How does a small helical protein bury a patch of hydrophobic side chains while satisfying the charges scattered among them? That is the problem posed by this site on a bacterial PIN domain-containing protein, and our starting point is a 91-residue minibinder. Every structure and every shift in binding here comes from computation, with nothing measured.

Target: MKILMDSDCLIKLTKGGTKETICYHYEIFIPKMVKKEVVDVGKIKGHSDANLVEKNIKVGMVRVAKEYSRHTKGDQSLIEIFKSGKYDIIATDDIKLTRLLKSTAIPFIFPGLLVYSLYKRRIISQGDAISWLNKISTFISDDEYSTVKLLLEKNR

Starting binder: GPDDGEMLDLDSERQRARIRKILRPEVRSVAADRGMTLSDEQVEDIVDLLMDVVGAVFGDEKITFGQMMQRMPNLLLIIPSLLQIPLDELQ

The two are predicted to dock like this:
């Protein structure tokens, strides 16, 4: 499954320790403008996440999308890249973006539900999924956390 | 009506029925966007799960039905993401 991911979603999964397993089982791509913002600008500003994402790209864990957008950033940039490439889904937790994606019938997945998807595919155990959910819980909404926790606890 | 000022009570059959009436067309709409037609039984099974989600999200909160309804559009954004997972996991 080819996933076009925004920077916040990737950073949250990295901080939760789930990134390696997700990148092993899914093909993770970020737009070139996201790479520039997170890595290039982030290193100048001293953000620790910049070095992590740069390492992920160098080892091939995260791939940079080949497609270009006429927009330099924002929601339309992701949508244009998605439409010009052969991606299956957008991973994001930005409420404004997800409203736009829903209204245009573009598939998307929240980071907590991406973790849940590994459990549903029998790639990780229920216990591992709950552990990873708890590690990202401070970075996701209470609604998303409560939803995913319910789904894991009910073996759904 | 009595809806907006009434305290949320997820044990109320009337309030549960109103929430289900909102959820059913949303489930069918998301499925249709993916080229799928769900049976009535499939829709009710998914709606039953979503009622549990509503309970997990709002069940401990002391809010009115109207306050819950203000937050419902954001919660409904989880439906497209949730339905993507089950539809892709054929064994």
């Amino acid at each position: 499954m080819k996933i076009l991911m925004d920077s916040d979603c990737l950073i949250k999964l990295t901080k939760g320790g789930t990134k390696e397993t997700i990148c092993y089982h899914y093909e993770i791509f970020i737009p070139k403008m996201v790479k520039k913002e997170v890595v290039d600008v982030g290193k100048i500003k001293g953000h620790s996440d910049a070095n992590l994402v740069e390492k992920n790209i160098k080892v091939g864990m995260v791939r940079v999308a080949k497609e270009y957008s006429r927009h330099t950033k924002g929601d339309q940039s992701l949508i244009e890249i998605f439409k010009s490439g052969k991606y299956d889904i957008i991973a994001t937790d930005d409420i404004k973006l997800t409203r736009l994606l829903k209204s245009t019938a573009i598939p998307f997945i929240f980071p907590g539900l991406l973790v849940y998807s590994l459990y549903k595919r029998r790639i990780i155990s229920q216990g591992d999924a709950i552990s990873w959910l708890n590690k990202i819980s401070t970075f996701i909404s209470d609604d998303e956390y409560s939803t995913v926790k319910l789904l894991l606890e009910k073996n759904r | 009506g009595p809806d907006d000022g009434e305290m949320l009570d997820l044990d109320s059959e009337r309030q549960r029925a109103r929430i289900r009436k909102i959820l059913r067309p949303e489930v069918r709409s998301v499925a249709a966007d993916r080229g799928m037609t769900l049976s009535d039984e499939q829709v009710e099974d998914i709606v039953d799960l979503l009622m549990d989600v509503v309970g997990a999200v709002f069940g401990d909160e002391k809010i009115t039905f109207g306050q819950m309804m203000q937050r419902m559009p954001n919660l409904l954004l989880i439906i497209p993401s949730l339905l993507q997972i089950p539809l892709d996991e054929l064994q």

Mutations are always in the binder. Each candidate is compared with its parent, the best design so far.

What happens if we combine E26→W, N74→D and I85→Y?

Prediction: The modelled interaction gets much weaker. Position 74 trades a hydrogen bond for a salt bridge with target R99, but W26 loses the bridge to target K102. On the binder's third helix, I85 lay against target L113, Y116, S117 and K120, whereas tyrosine reaches only target P107. Either loss could be responsible.

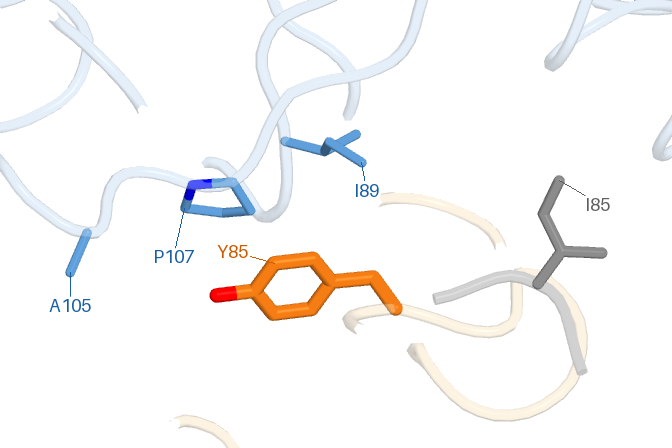
I85→Y near target I89, A105 and P107, with the old binder overlaid on the new pose (old side chain gray, new orange, target residues blue). In every panel, a dashed line is a polar contact in that particular model; the text follows the consensus of the predictions, so the two can differ.

How do two tyrosines fare, D33→Y in the first helix and A56→Y in the second?

Prediction: They weaken the modelled interaction greatly. Y33 still meets target A105, and Y56 adds target S146 to its contact with L150. However, binder V57 leaves target D143, and binder L77 leaves target K102. The rings may push the surfaces out of register.

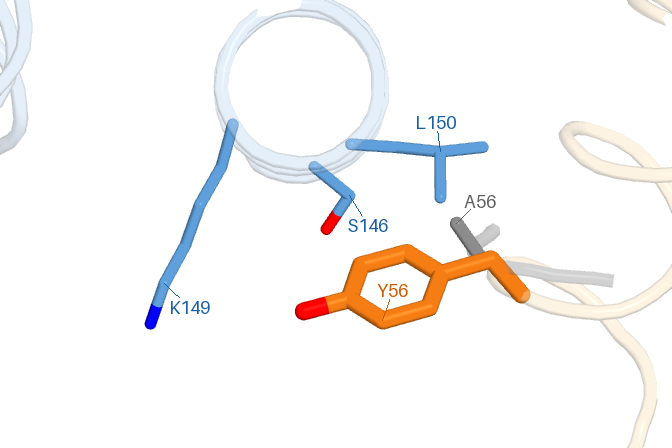
A56→Y beside target S146, K149 and L150.

What about L77→Y and E89→Y, both in the third helix?

Prediction: Again the modelled interaction is far weaker. Position 77 keeps target R99 and K102 but exchanges target I95 for F108. Y89 engages target K120, which the glutamate only grazed, while binder I85 loses that lysine. The new contacts seem to come at the expense of old ones.

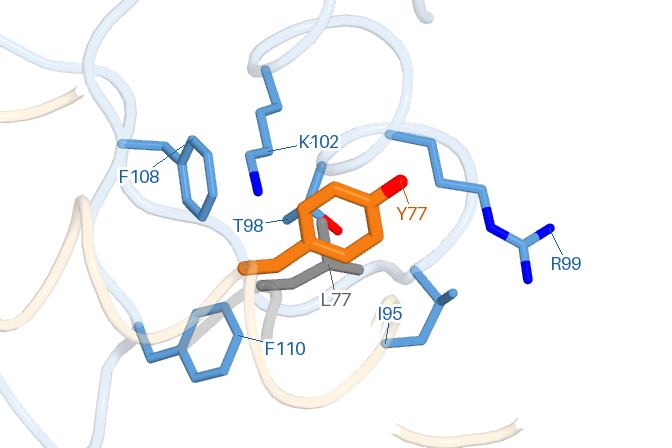
L77→Y among target I95, R99, K102 and F108.

Suppose we make D33→N and D52→E?

Prediction: The modelled interaction gets stronger. N33 stays against target A105. In the second helix, E52 gives up target L150 but forms salt bridges with both K154 and R156 of the target, where aspartate bridged only the lysine. Its extra reach may help, although the two mutations are not separated. This candidate becomes the parent.

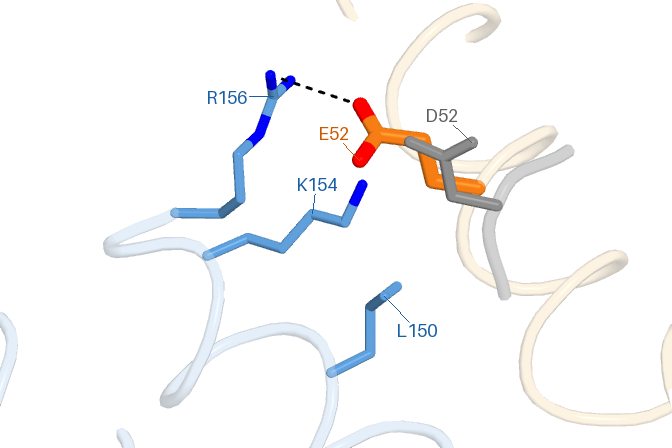
D52→E with target L150, K154 and R156.

What follows from V57→H together with E89→D?

Prediction: A much weaker modelled interaction. Histidine keeps the valine's contact with target D143 and adds a hydrogen bond, but D89 loses the salt bridge that the parent makes to target K120. Aspartate is probably too short. Binder S81 also stops resting against target F110, so the damage may have several sources.

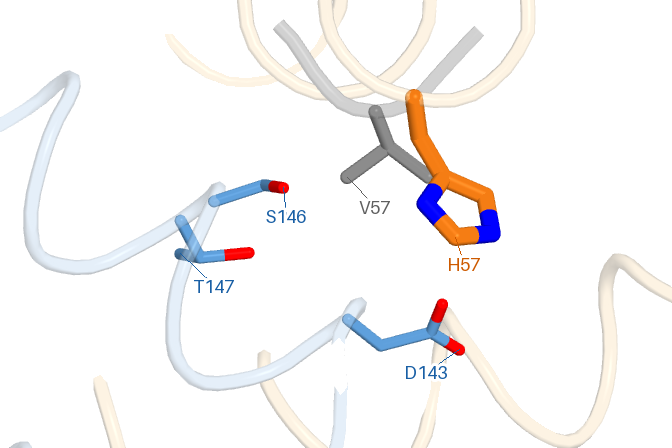
V57→H near target D143, S146 and T147.

Where do E61→Q, P80→N and P86→T take us?

Prediction: To a stronger modelled interaction, which the contacts do not readily explain. Loop position 61 and third-helix position 86 have no lasting target contact before or after, and N80 keeps target F108 while losing K102. Prolines strain helices, so replacing them may let the third helix settle; binder N74 does regain its hydrogen bond to target R99. All three mutations pass into the new parent.

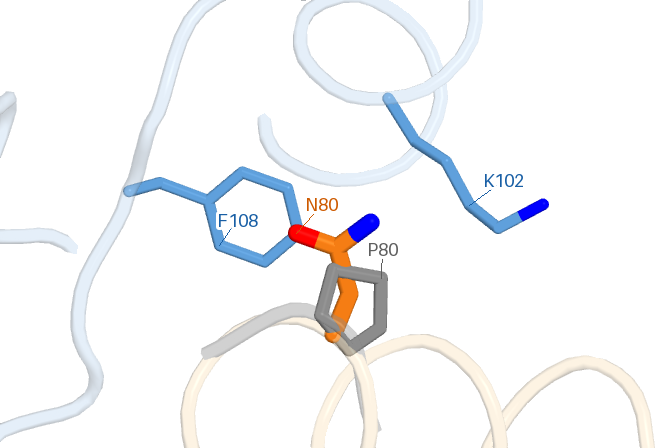
P80→N beside target K102 and F108.

What would you expect of V53→N, N74→Y and L82→W?

Prediction: The modelled interaction weakens. W82 touches target L113, Y116 and L151, as leucine did, and Y74 leaves target R99 for I95, F110, S141 and D143. Position 53 shifts from target T147 to L150. A polar amide against that leucine may be costly, as may binder E52 switching from target K154 to R156.

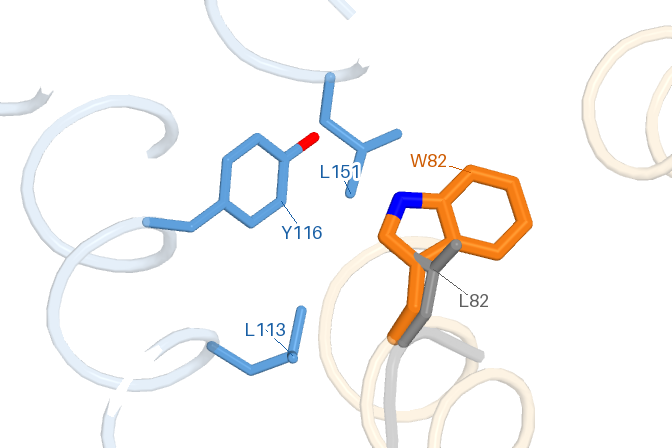
L82→W with target L113, Y116 and L151.

And V53→M paired with I85→Y?

Prediction: This pair leaves the modelled interaction much weaker. M53 keeps target T147 and adds L150, but Y85 retains only target I109 and S117, losing L113, Y116 and K120. Both candidates carrying Y85 fare badly, suggesting that this recess suits an aliphatic side chain better than a long, flat phenol.

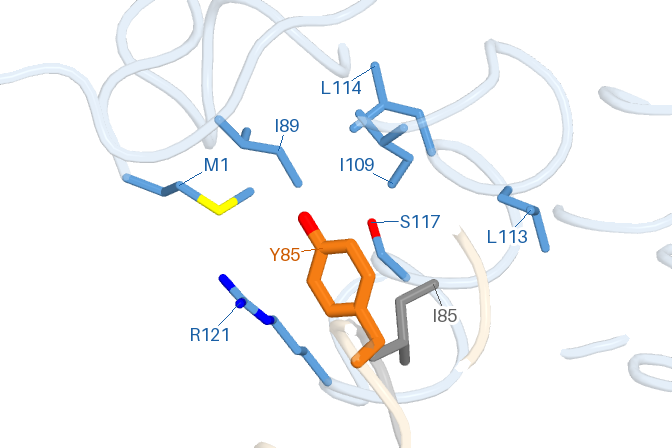
I85→Y among target I89, I109, L113 and S117.

How do V53→I and I85→L compare?

Prediction: The modelled interaction is essentially unchanged. I53 adds target L150 alongside T147. L85 holds target I109, Y116 and S117 while releasing L113 and K120. Leucine probably preserves enough of isoleucine's size and hydrophobicity, but without a gain the parent stays.

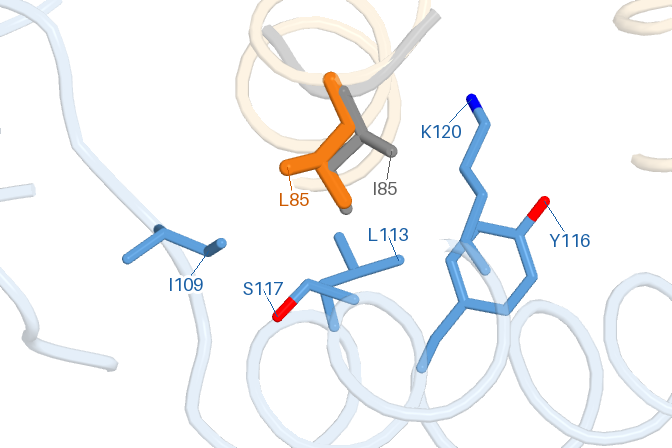
I85→L with target I109, L113, Y116, S117 and K120.

What do L75→F, L82→Y and E89→G do?

Prediction: They leave the modelled interaction about level. Position 75 still only brushes target T147, and Y82 keeps target L113, Y116 and L151. Glycine removes the bridge to target K120, so losing that bridge is unlikely to explain by itself the earlier fall with H57 and D89.

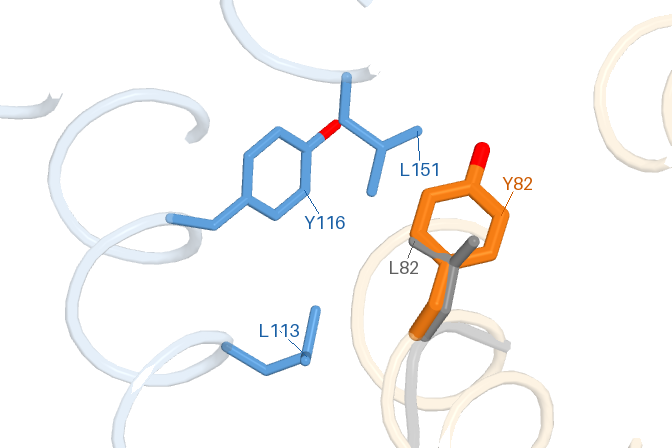
L82→Y against target L113, Y116 and L151.

What if N74→D comes with L77→M?

Prediction: The modelled interaction holds steady. D74 turns the hydrogen bond with target R99 into a salt bridge, perhaps worth little where water competes. Flexible methionine loses target I95 but covers the leucine's other target partners, T98, R99, K102, F108 and F110.

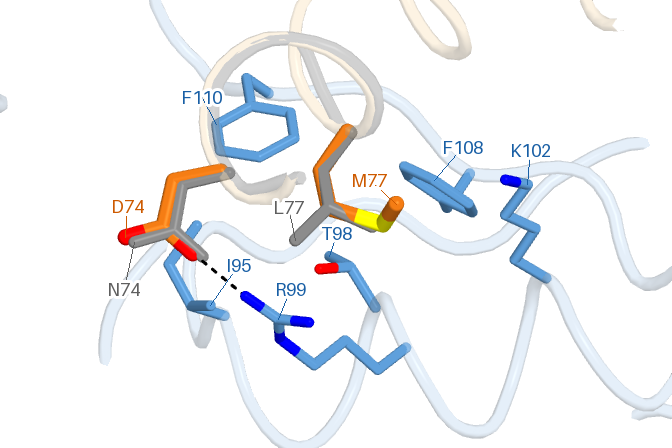
L77→M and N74→D near target I95, R99, K102 and F110.

How does the binder respond to N33→E, E52→D and N74→W?

Prediction: There is little change in the modelled interaction. E33 keeps target A105, D52 keeps the bridge to target K154, and W74 swaps target R99 for I95, F110 and D143. This parent already lacks the bridge to target R156, which may be why shortening position 52 is tolerated.

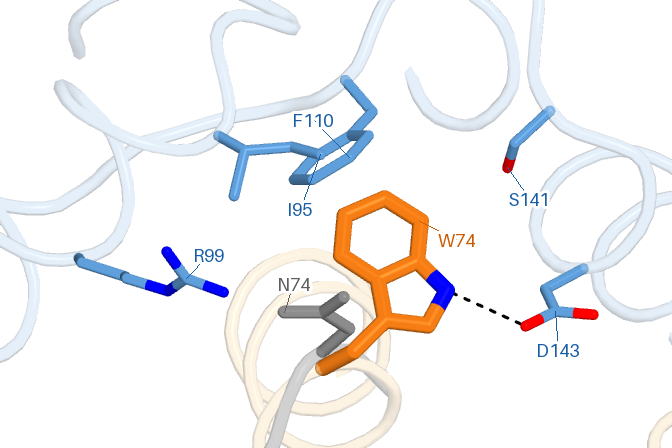
N74→W among target I95, R99, F110 and D143.

What comes of E52→I, N74→D and S81→I?

Prediction: The modelled interaction weakens sharply. I52 touches target L150 but cannot bridge to target K154. Position 81 moves from target F108 and F110 to I109 and L113, losing the serine's hydrogen bond to the backbone of target F110. D74 pairs with target R99 and is tolerated elsewhere, so suspicion falls on the isoleucines, each of which erases a polar contact.

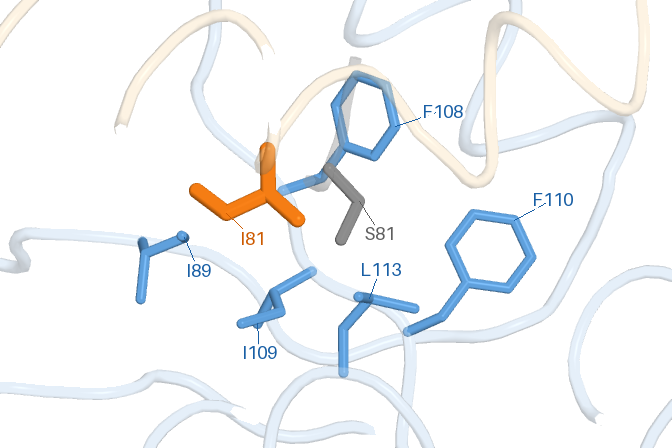
S81→I beside target F108, I109, F110 and L113.

Suppose the mutations are N33→D, N74→D and I78→V?

Prediction: The modelled interaction stays much the same. D33 remains on target A105, and D74 again bridges to target R99. Valine, one carbon smaller than isoleucine, lets go of target D143 but keeps F110, E144 and T147, which apparently suffices.

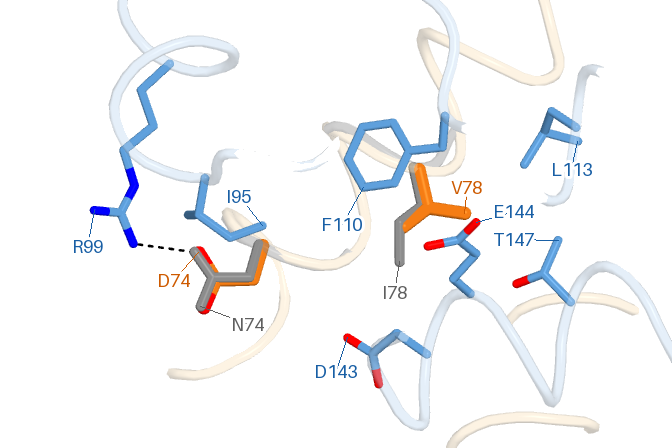
I78→V and N74→D with target R99, F110, D143, E144 and T147.

What about N74→W alongside L77→H?

Prediction: Neither stronger nor weaker, to any clear degree, describes this modelled interaction. W74 again leaves target R99 for I95, F110 and D143. H77 loses target F110 but keeps the leucine's other neighbours and hydrogen-bonds to target T98, a plausible compensation.

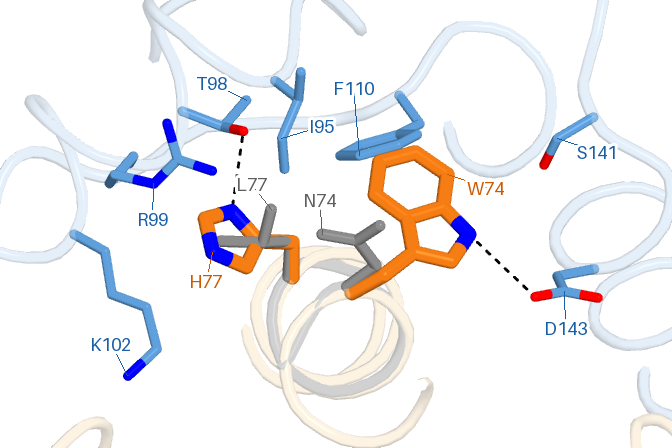
L77→H and N74→W near target I95, T98, R99, F110 and D143.

The best design overall carries D33→N, D52→E, E61→Q, P80→N and P86→T. Its modelled interaction is far stronger than the starting binder's, and its interface is predicted with confidence.

Final binder: GPDDGEMLDLDSERQRARIRKILRPEVRSVAANRGMTLSDEQVEDIVDLLMEVVGAVFGDQKITFGQMMQRMPNLLLIINSLLQITLDELQ

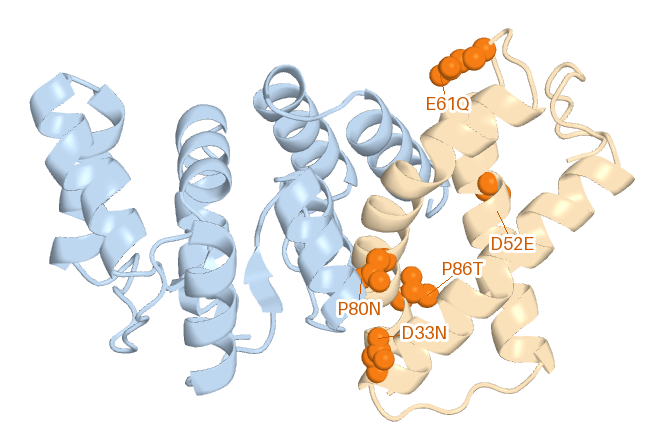
The final complex, with the target pale blue, the binder pale orange and the mutated side chains as orange spheres.

So what does this target want? The predictions favor an interface carried by the binder's third helix, with hydrophobic L77 and I78 around target F110, and L82 and I85 against target L113 and Y116. They favor a branched aliphatic residue at binder position 85 and a small hydrogen-bonding serine at 81. The second helix adds compact nonpolar residues at 53, 56 and 57.

Around that core, the favored design matches charges: binder E26, E52 and E89 meet target K102, K154 and K120, and binder R71 meets target D143. Replacing the binder's prolines at 80 and 86 may help, while its position 74 accepts quite different side chains.

Because mutations came in groups, the warnings are inferences. The predictions argue against tyrosine at binder positions 56, 77 or 85, asparagine at 53, histidine at 57, and trading the polar contacts at 26, 52 or 81 for hydrophobic bulk.